Editing an antibody against a cysteine-rich CPCC domain protein

The target is a bacterial cysteine-rich CPCC domain-containing protein: MKYTCPCCGYKTLDDEHLFDICDICFWEDDWGQFLDPRSTGANYVTLIEGQKNYIKFGACEYEMIPHVRKPTHDDVKDENWKPIDVYNAD

The starting binder is an antibody Fv, its heavy chain (HC) and light chain (LC) each numbered sequentially: VH: EVQLVQSGAEVKKPGSSVKVSCKASGGNFKNYDYSWVRQAPGQGLEWMGVIIPVYDTTNYAQKFQGRVTITADESTSTAYMELSSLRSEDTAVYYCARQERRHGTLVSWGQGTLVTVSS VL: NFMLTQPHSVSESPGKTVTISCTRSSGSIGDDAIQWYQQRPGSAPTTVIYEGTIRFSGVPDRFSGSIDSSSNSASLTISGLKTEDEADYYCQSLDSSTGKIVFGGGTKLTVL

Predicted structure:
């Protein structure tokens, strides 16, 4: 069973929030950053920043571009995942 | 689930060497850092060193410099720790652990490998 | 280079609260993150607290971590003590100046 990467939305993780690293965007799945998406932690960027970075250049952090891979047809994106909307008044 | 499975217990004579393996499952092996930590009977945890496969680097505790070699084999998803010139004081349980790279949290631990050094 | 110093043992009755200290010998306790591990007899350690105050996934909220800059120490606090909390507890830090891990000496918690 694969778990959703909170940064890129692909189901790449073997555990949930136990510091697994996503192959697609290189996000390290830090529980603290999941609970507080505006914090840094294992990653030098916040979860919100990582999501924006992935859209912009395909990795959670610029320095990680050499270590990522592009998604393929075998990768599954979580249809219920969406990036955090900082302007949402929920 | 990411798991670290270590090789079995060993009995060694003084002056010999031991090489303990740590096979990782789950995730992409080279993306993680691997530390080795030992624990002598009734004693505390003692860090030995780390391998950082992404940058092909190692860092060893000064106490073990010159006696310890930590390596990684991406093709088998296995990290190794070799300790040479064994003495009776090297009798311990040897753990591998996956290390969070920024703050050094040891987030997943192998089951441990008992190494007994006796004449 | 710094050391982390813990008491050798602490004990307390079930249902009560215990605090285990971890004092940094040089530099500031805030310079490098502090982690806490639990080791039950015969088992590998498991992560309880990381980055001073964050509970590892699945750790009950009766475990908490704190930092006290005035005493240059970190603390692990366990409230509502249960007999299964009887274990050895280690603090740990990564010395950012050397890239080397430092462990405290460990604290044996007895629940009587």
């Amino acid at each position: 069973m694969k778990y959703t990467c909170p940064c890129c939305g692909y189901k790449t993780l073997d555990d949930e929030h136990l510091f697994d690293i996503c192959d697609i965007c290189f996000w390290e799945d830090d529980w603290g950053q999941f609970l507080d998406p505006r914090s840094t932690g294992a990653n030098y960027v916040t979860l919100i920043e990582g999501q924006k970075n992935y859209i912009k250049f395909g990795a959670c952090e610029y320095e990680m571009i050499p270590h990522v891979r592009k998604p393929t047809h075998d990768d599954v994106k979580d249809e219920n995942w969406k990036p955090i909307d900082v302007y949402n008044a929920d | 689930e990411v798991q670290l499975v270590q090789s079995g217990a060993e009995v060694k004579k003084p002056g010999s060497s031991v090489k303990v393996s740590c096979k990782a499952s789950g995730g992409n092996f080279k993306n993680y850092d691997y530390s080795w930590v030992r624990q002598a009977p009734g004693q505390g945890l003692e860090w030995m060193g780390v391998i950082i496969p992404v940058y092909d680097t190692t860092n060893y505790a000064q106490k073990f410099q010159g006696r310890v070699t930590i390596t990684a084999d991406e093709s088998t998803s296995t990290a190794y720790m070799e300790l040479s010139s064994l003495r009776s004081e090297d009798t311990a349980v040897y753990y591998c652990a996956r290390q969070e790279r920024r703050h050094g949290t040891l987030v997943s631990w192998g089951q441990g490998t008992l190494v007994t050094v006796s004449s | 280079n710094f050391m982390l110093t813990q008491p050798h043992s602490v004990s307390e009755s079930p249902g009560k609260t215990v605090t285990i200290s971890c004092t940094r010998s040089s530099g500031s306790i805030g310079d490098d993150a502090i982690q806490w591990y639990q080791q039950r007899p015969g088992s590998a350690p498991t992560t309880v607290i990381y980055e001073g105050t964050i509970r590892f996934s699945g750790v009950p909220d009766r475990f908490s971590g704190s930092i006290d800059s005035s005493s240059n120490s970190a603390s692990l606090t366990i409230s509502g003590l249960k007999t299964e909390d009887e274990a050895d507890y280690y603090c740990q830090s990564l010395d950012s100046s050397t890239g080397k891990i430092v462990f405290g000496g460990g604290t044996k918690l007895t629940v009587l």

Every structure here is computer-generated, and every effect on binding is predicted from those structures rather than measured.

Trial 1. The edit is glycine in place of HC Arg98, a CDR-H3 residue that forms a salt bridge with target Asp20 and hydrogen-bonds to the target backbone at Leu18 and Phe19. This variant should bind far less avidly than its parent, the starting design. No reliable binding pose emerges, plausibly because glycine cannot replace the arginine's polar anchoring.

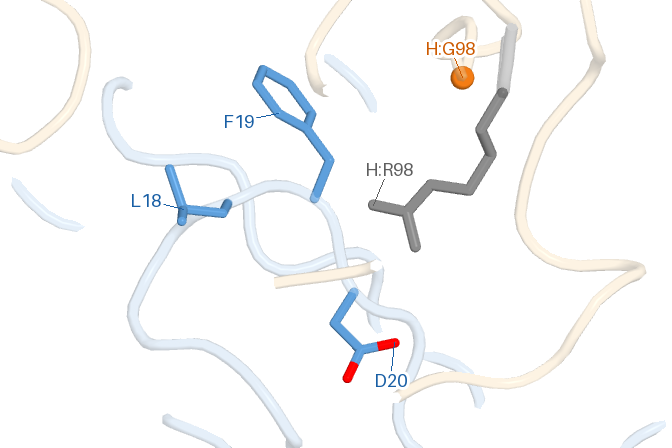
Glycine in place of HC Arg98, with the old side chain in gray, the new residue in orange and target Leu18, Phe19 and Asp20 in blue. Each close-up shows one of several predicted models, with close polar atoms joined by dashes; the discussion ignores those that don't recur across predictions.

Trial 2. Tyrosine goes in place of HC Asn28, which grazes target Asp23 from CDR-H1. The modeled complex suggests essentially unchanged binding, so the parent stays. Tyrosine also just brushes Asp23, and this position probably contributes little.

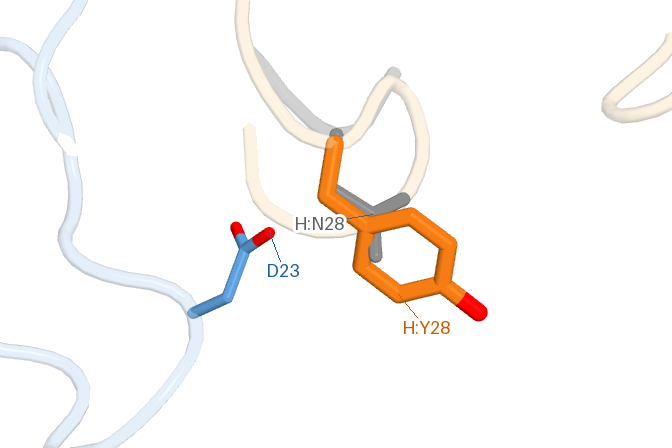
Tyrosine in place of HC Asn28, beside target Asp23.

Trial 3. Serine goes in place of LC Tyr50, a framework residue that rests against target Phe19 and Asp30 and hydrogen-bonds to Asp30 and the Gly32 backbone. With this edit applied, predicted binding is reduced. Serine hardly reaches Phe19 and loses the hydrogen bonds, apparently being too short. A new hydrogen bond from HC Tyr32 to target Asp20 does not compensate.

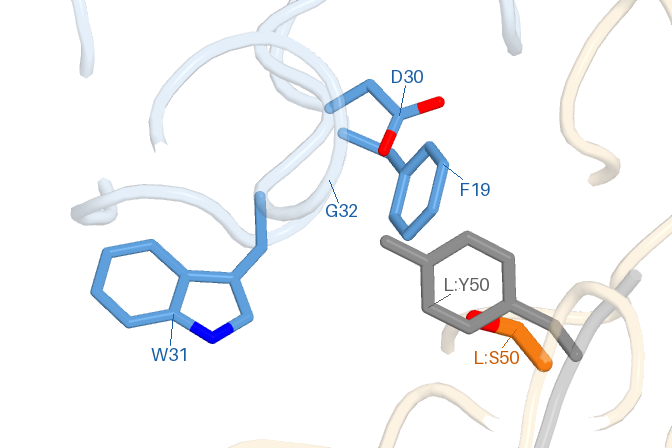
Serine in place of LC Tyr50, with target Phe19, Asp30, Trp31 and Gly32.

Trial 4. The edit is leucine in place of HC Thr105, a CDR-H3 residue with no consistent target contact. If you make this edit, predicted binding goes up. Leucine settles against target Phe19, likely burying more of the aromatic ring with its longer, nonpolar side chain. This variant becomes the parent.

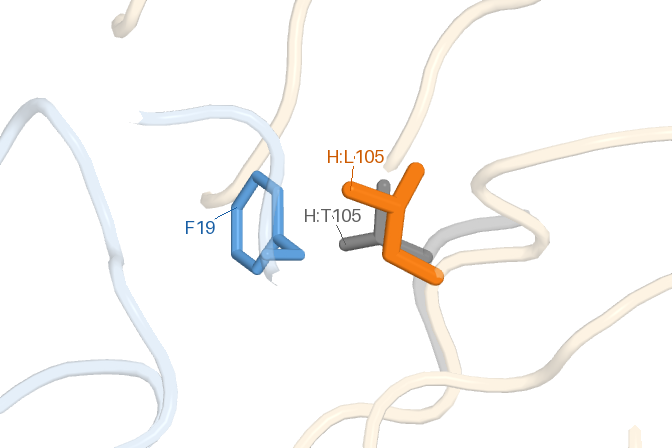
Leucine in place of HC Thr105, beside target Phe19.

Trial 5. Glycine goes in place of HC Arg101 in CDR-H3, which lies against target Phe26, hydrogen-bonds to Asn43 and forms a salt bridge with Glu61. In this variant, predicted recognition of the target is poorer than in the parent. Glycine makes no lasting contact, and HC Glu1 stops packing against target Asp15. Losing arginine's reach and charge is the likely cost.

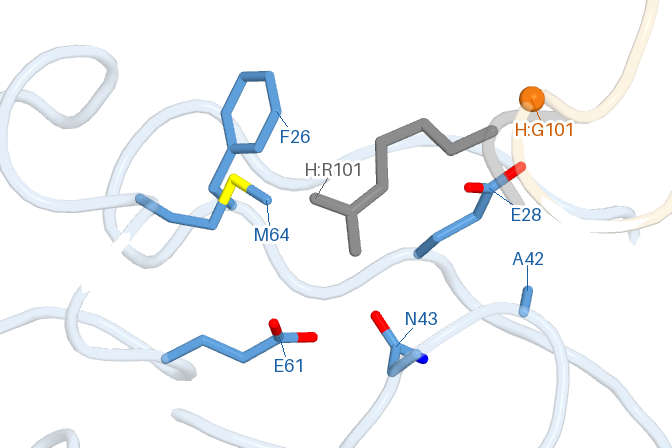
Glycine in place of HC Arg101, with target residues including Phe26, Asn43 and Glu61.

Trial 6. Valine goes in place of the same HC Arg101, the partner of target Phe26, Asn43 and Glu61. This variant is predicted to bind less tightly than the parent. Valine meets target Phe26, Met64 and His67, and the binder shifts. HC Arg102 gains polar contacts, including a salt bridge with target Glu28, while contacts with target Asp15 and the Ile21 backbone are lost. Nonpolar packing seems a poor substitute for arginine's polar bonds here.

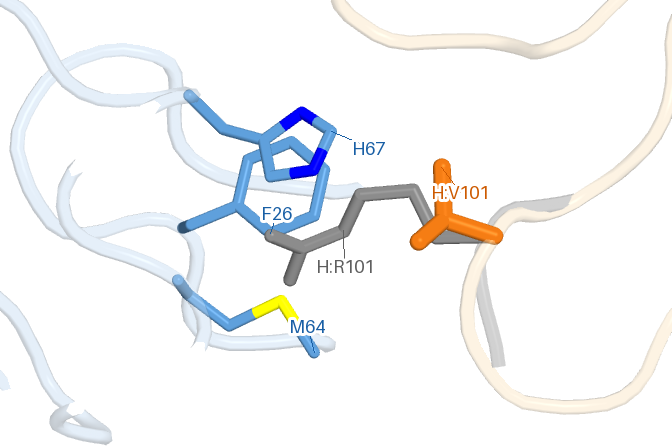
Valine in place of HC Arg101 near target Phe26, Met64 and His67, with the old binder overlaid on the new pose.

Trial 7. Phenylalanine goes in place of HC Arg102, a CDR-H3 residue that hydrogen-bonds to the target backbone at Gly41 and Asn43 and leans on Ala42 and Tyr44. The edited binder should bind far less avidly than the parent. It cannot be placed on the target with confidence, perhaps because this loop needs hydrogen-bond donors that a phenyl ring lacks.

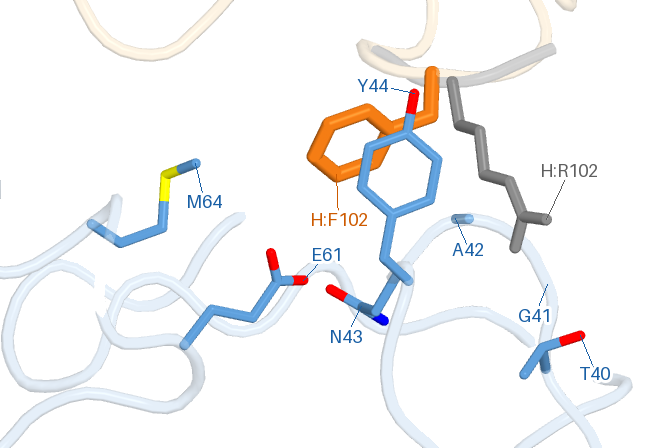
Phenylalanine in place of HC Arg102, with the target loop from Thr40 to Tyr44.

Trial 8. This trial combines alanine in place of HC Val54 (CDR-H2), threonine in place of HC Leu105 and glutamate in place of LC Asp32 (CDR-L1). The valine touches target His67, the leucine touches Phe19, and the aspartate has no steady partner. The modeled complex suggests that the combination loosens binding. None of the new residues holds a target contact, and HC Asn31 lets go of target Ile21 and Asp23. Lost packing is a reasonable explanation, though no single edit can be blamed.

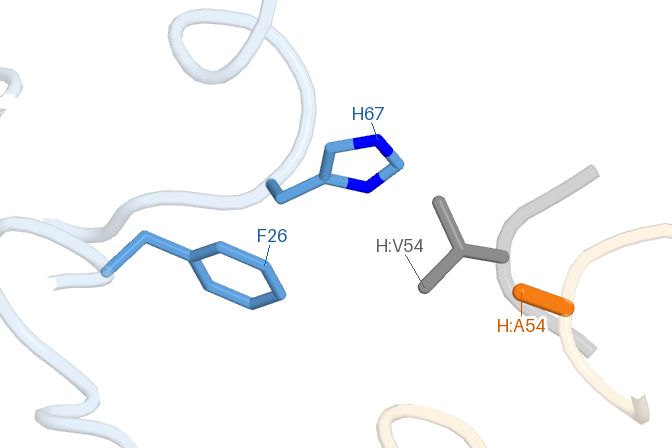
Alanine in place of HC Val54, with target Phe26 and His67.

Trial 9. Phenylalanine goes in place of HC Glu100 in CDR-H3, which sits against target Phe19 and Ala42, close to the like charge of Glu28. With this edit applied, predicted binding is sharply reduced. No dependable pose is found. Although the edit removes a potential repulsion, the ring may be too bulky for the space.

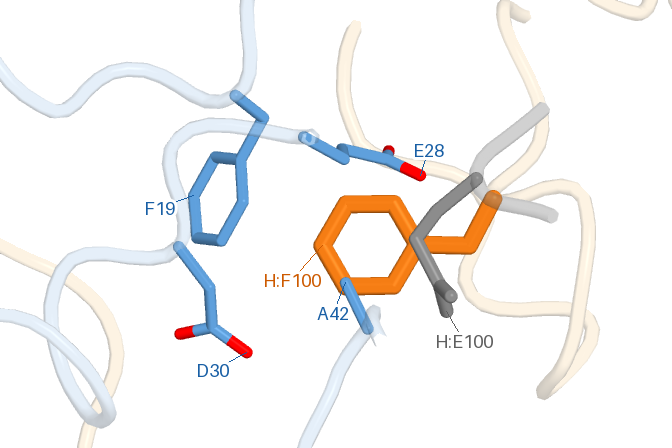
Phenylalanine in place of HC Glu100, with target Phe19, Glu28, Asp30 and Ala42.

Trial 10. The edit is lysine in place of HC Ile52, a CDR-H2 residue without a stable target contact. Make this edit and predicted binding goes up a great deal. Lysine has no stable contact either, but HC Val54 now meets target Phe26, and HC Arg101 meets target Ile21. These contacts do not clearly explain so large a gain; longer-range attraction to the acidic target may contribute. This variant becomes the parent.

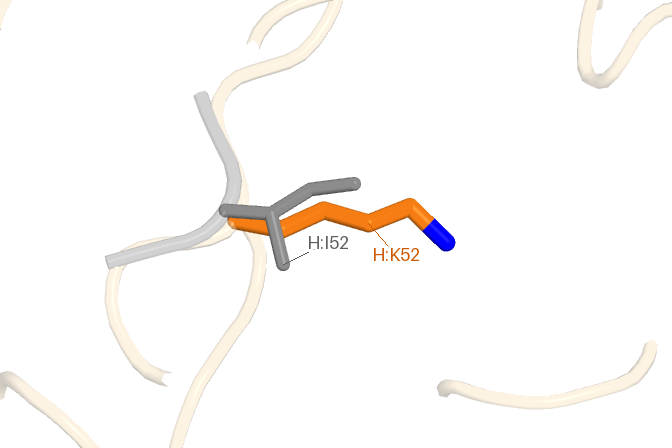
Lysine in place of HC Ile52, with no target residue near enough to show.

Trial 11. Phenylalanine goes in place of HC Asn31 in CDR-H1, which nestles against target Ile21 and Phe26 and hydrogen-bonds to Asp23. Predicted recognition is poorer in this variant than in the parent. The ring keeps that packing and adds target His67, and HC Tyr32 gains a hydrogen bond to target Asp20. However, the Asp23 bond disappears and HC Arg101 leaves target Ile21, losses that seem to outweigh the gains.

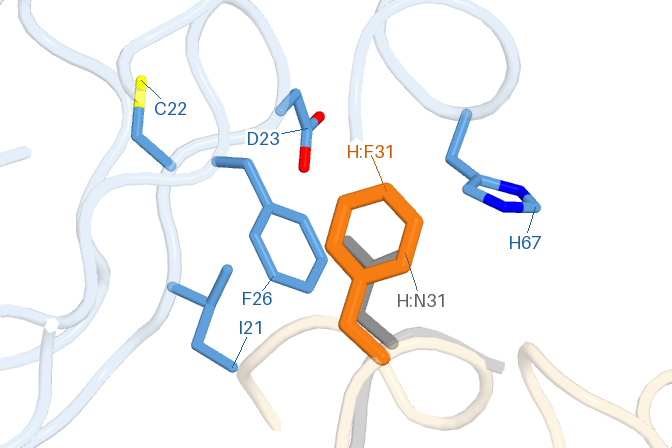
Phenylalanine in place of HC Asn31, with target Ile21, Asp23, Phe26 and His67.

Trial 12. Asparagine goes in place of HC Asp33, a CDR-H1 residue with no regular target partner. This variant is predicted to bind about as tightly as the parent, which is retained. Asparagine finds no partner either, and removing a negative charge is apparently not enough to help here.

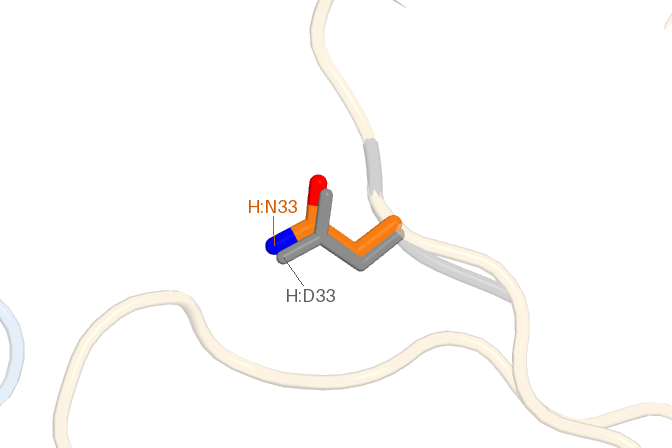
Asparagine in place of HC Asp33, with no target residue close enough to draw.

Trial 13. Glutamate goes in place of LC Tyr50, which touches target Phe19 and hydrogen-bonds to Asp30 and the Gly32 backbone. This binder should bind far less avidly than the parent. Glutamate still reaches Phe19 but loses the hydrogen bonds and brings negative charge next to Asp30, while HC Arg101 loses target Ile21. Repulsion probably adds to the penalty seen with serine.

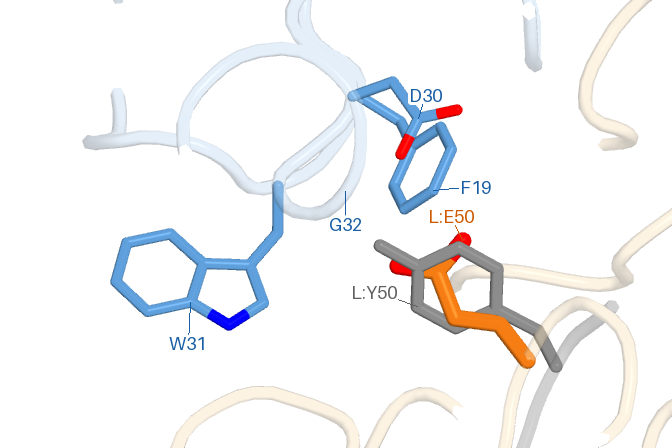
Glutamate in place of LC Tyr50, with target Phe19, Asp30, Trp31 and Gly32.

Trial 14. Alanine goes in place of both HC Val54 and HC Leu105, and leucine in place of LC Phe56 (CDR-L2). The valine contacts target Phe26 and His67, the old leucine Phe19, and the phenylalanine Leu18 and Phe19. The modeled complex suggests much looser binding than the parent's. LC Leu56 keeps the same partners, but HC Ala54 only skims target His67 and HC Ala105 loses target Phe19. Elsewhere, some packing is rearranged and hydrogen bonds to target Asp15 and Asp23 disappear. Reduced nonpolar contact may be responsible, but the edits' effects cannot be separated.

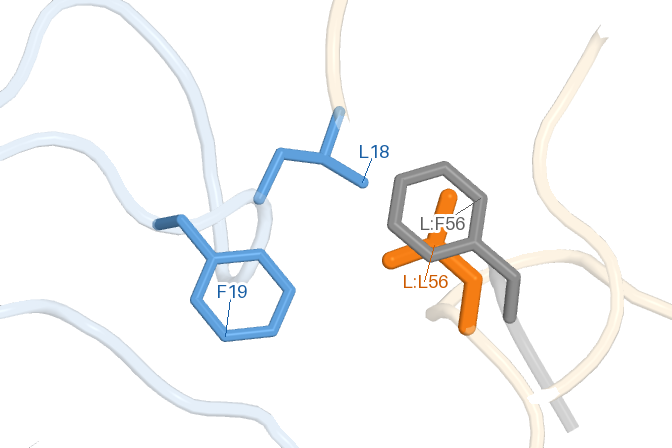
Leucine in place of LC Phe56, with target Leu18 and Phe19.

Trial 15. This trial combines alanine in place of HC Glu100, aspartate in place of LC Ile29 (CDR-L1) and glutamate in place of LC Ser96 (CDR-L3). Only HC Glu100 engages the target, touching Phe19 and Ala42 near acidic Glu28. With these edits applied, predicted binding is enhanced. Alanine still touches Phe19, and neither LC residue gains a steady contact. HC Tyr55 now meets target Glu63, while HC Arg102 presses on target Gly41 and trades its backbone bond at Asn43 for one at Ala42. Relieving repulsion without adding bulk is a plausible reason, though no variant isolates it. All three edits are kept.

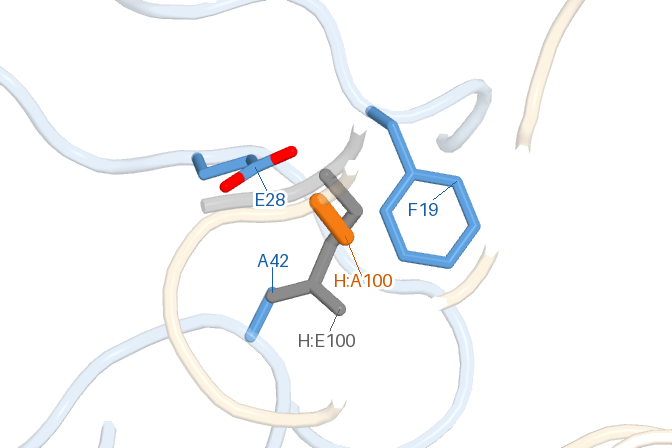
Alanine in place of HC Glu100, with target Phe19, Glu28 and Ala42.

The best design carries HC Lys52, Ala100 and Leu105 with LC Asp29 and Glu96. Its interface is modeled with confidence, and it is predicted to bind far better than the starting design.

Its sequence is: VH: EVQLVQSGAEVKKPGSSVKVSCKASGGNFKNYDYSWVRQAPGQGLEWMGVIKPVYDTTNYAQKFQGRVTITADESTSTAYMELSSLRSEDTAVYYCARQARRHGLLVSWGQGTLVTVSS VL: NFMLTQPHSVSESPGKTVTISCTRSSGSDGDDAIQWYQQRPGSAPTTVIYEGTIRFSGVPDRFSGSIDSSSNSASLTISGLKTEDEADYYCQSLDESTGKIVFGGGTKLTVL

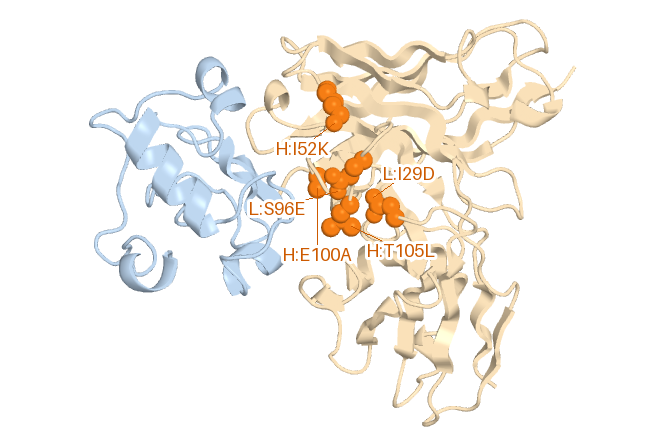
The final complex, with the target in pale blue, the binder in pale orange and side chains that differ from the start as orange spheres.

The predictions favor a binder that surrounds target Phe19 with nonpolar side chains, here HC Leu105 and Val107 and LC Tyr50 and Phe56, with the tyrosine also hydrogen-bonding to target Asp30 and Gly32. They favor arginine at HC 98, 101 and 102, which between them pair with target Glu28 and Glu61 and hold the Thr40 to Tyr44 loop in the final model. Near target Phe26, they favor a small hydrogen-bonding residue like HC Asn31, and probably a nonpolar one like HC Val54. Lysine is preferred to isoleucine at HC 52 despite lacking a steady contact, and HC 100 appears best kept small and neutral.

The predictions argue against replacing those arginines with glycine or nonpolar residues, putting phenylalanine at HC 31 or 100, thinning the packing around target Phe19, or setting an acidic side chain beside target Asp30.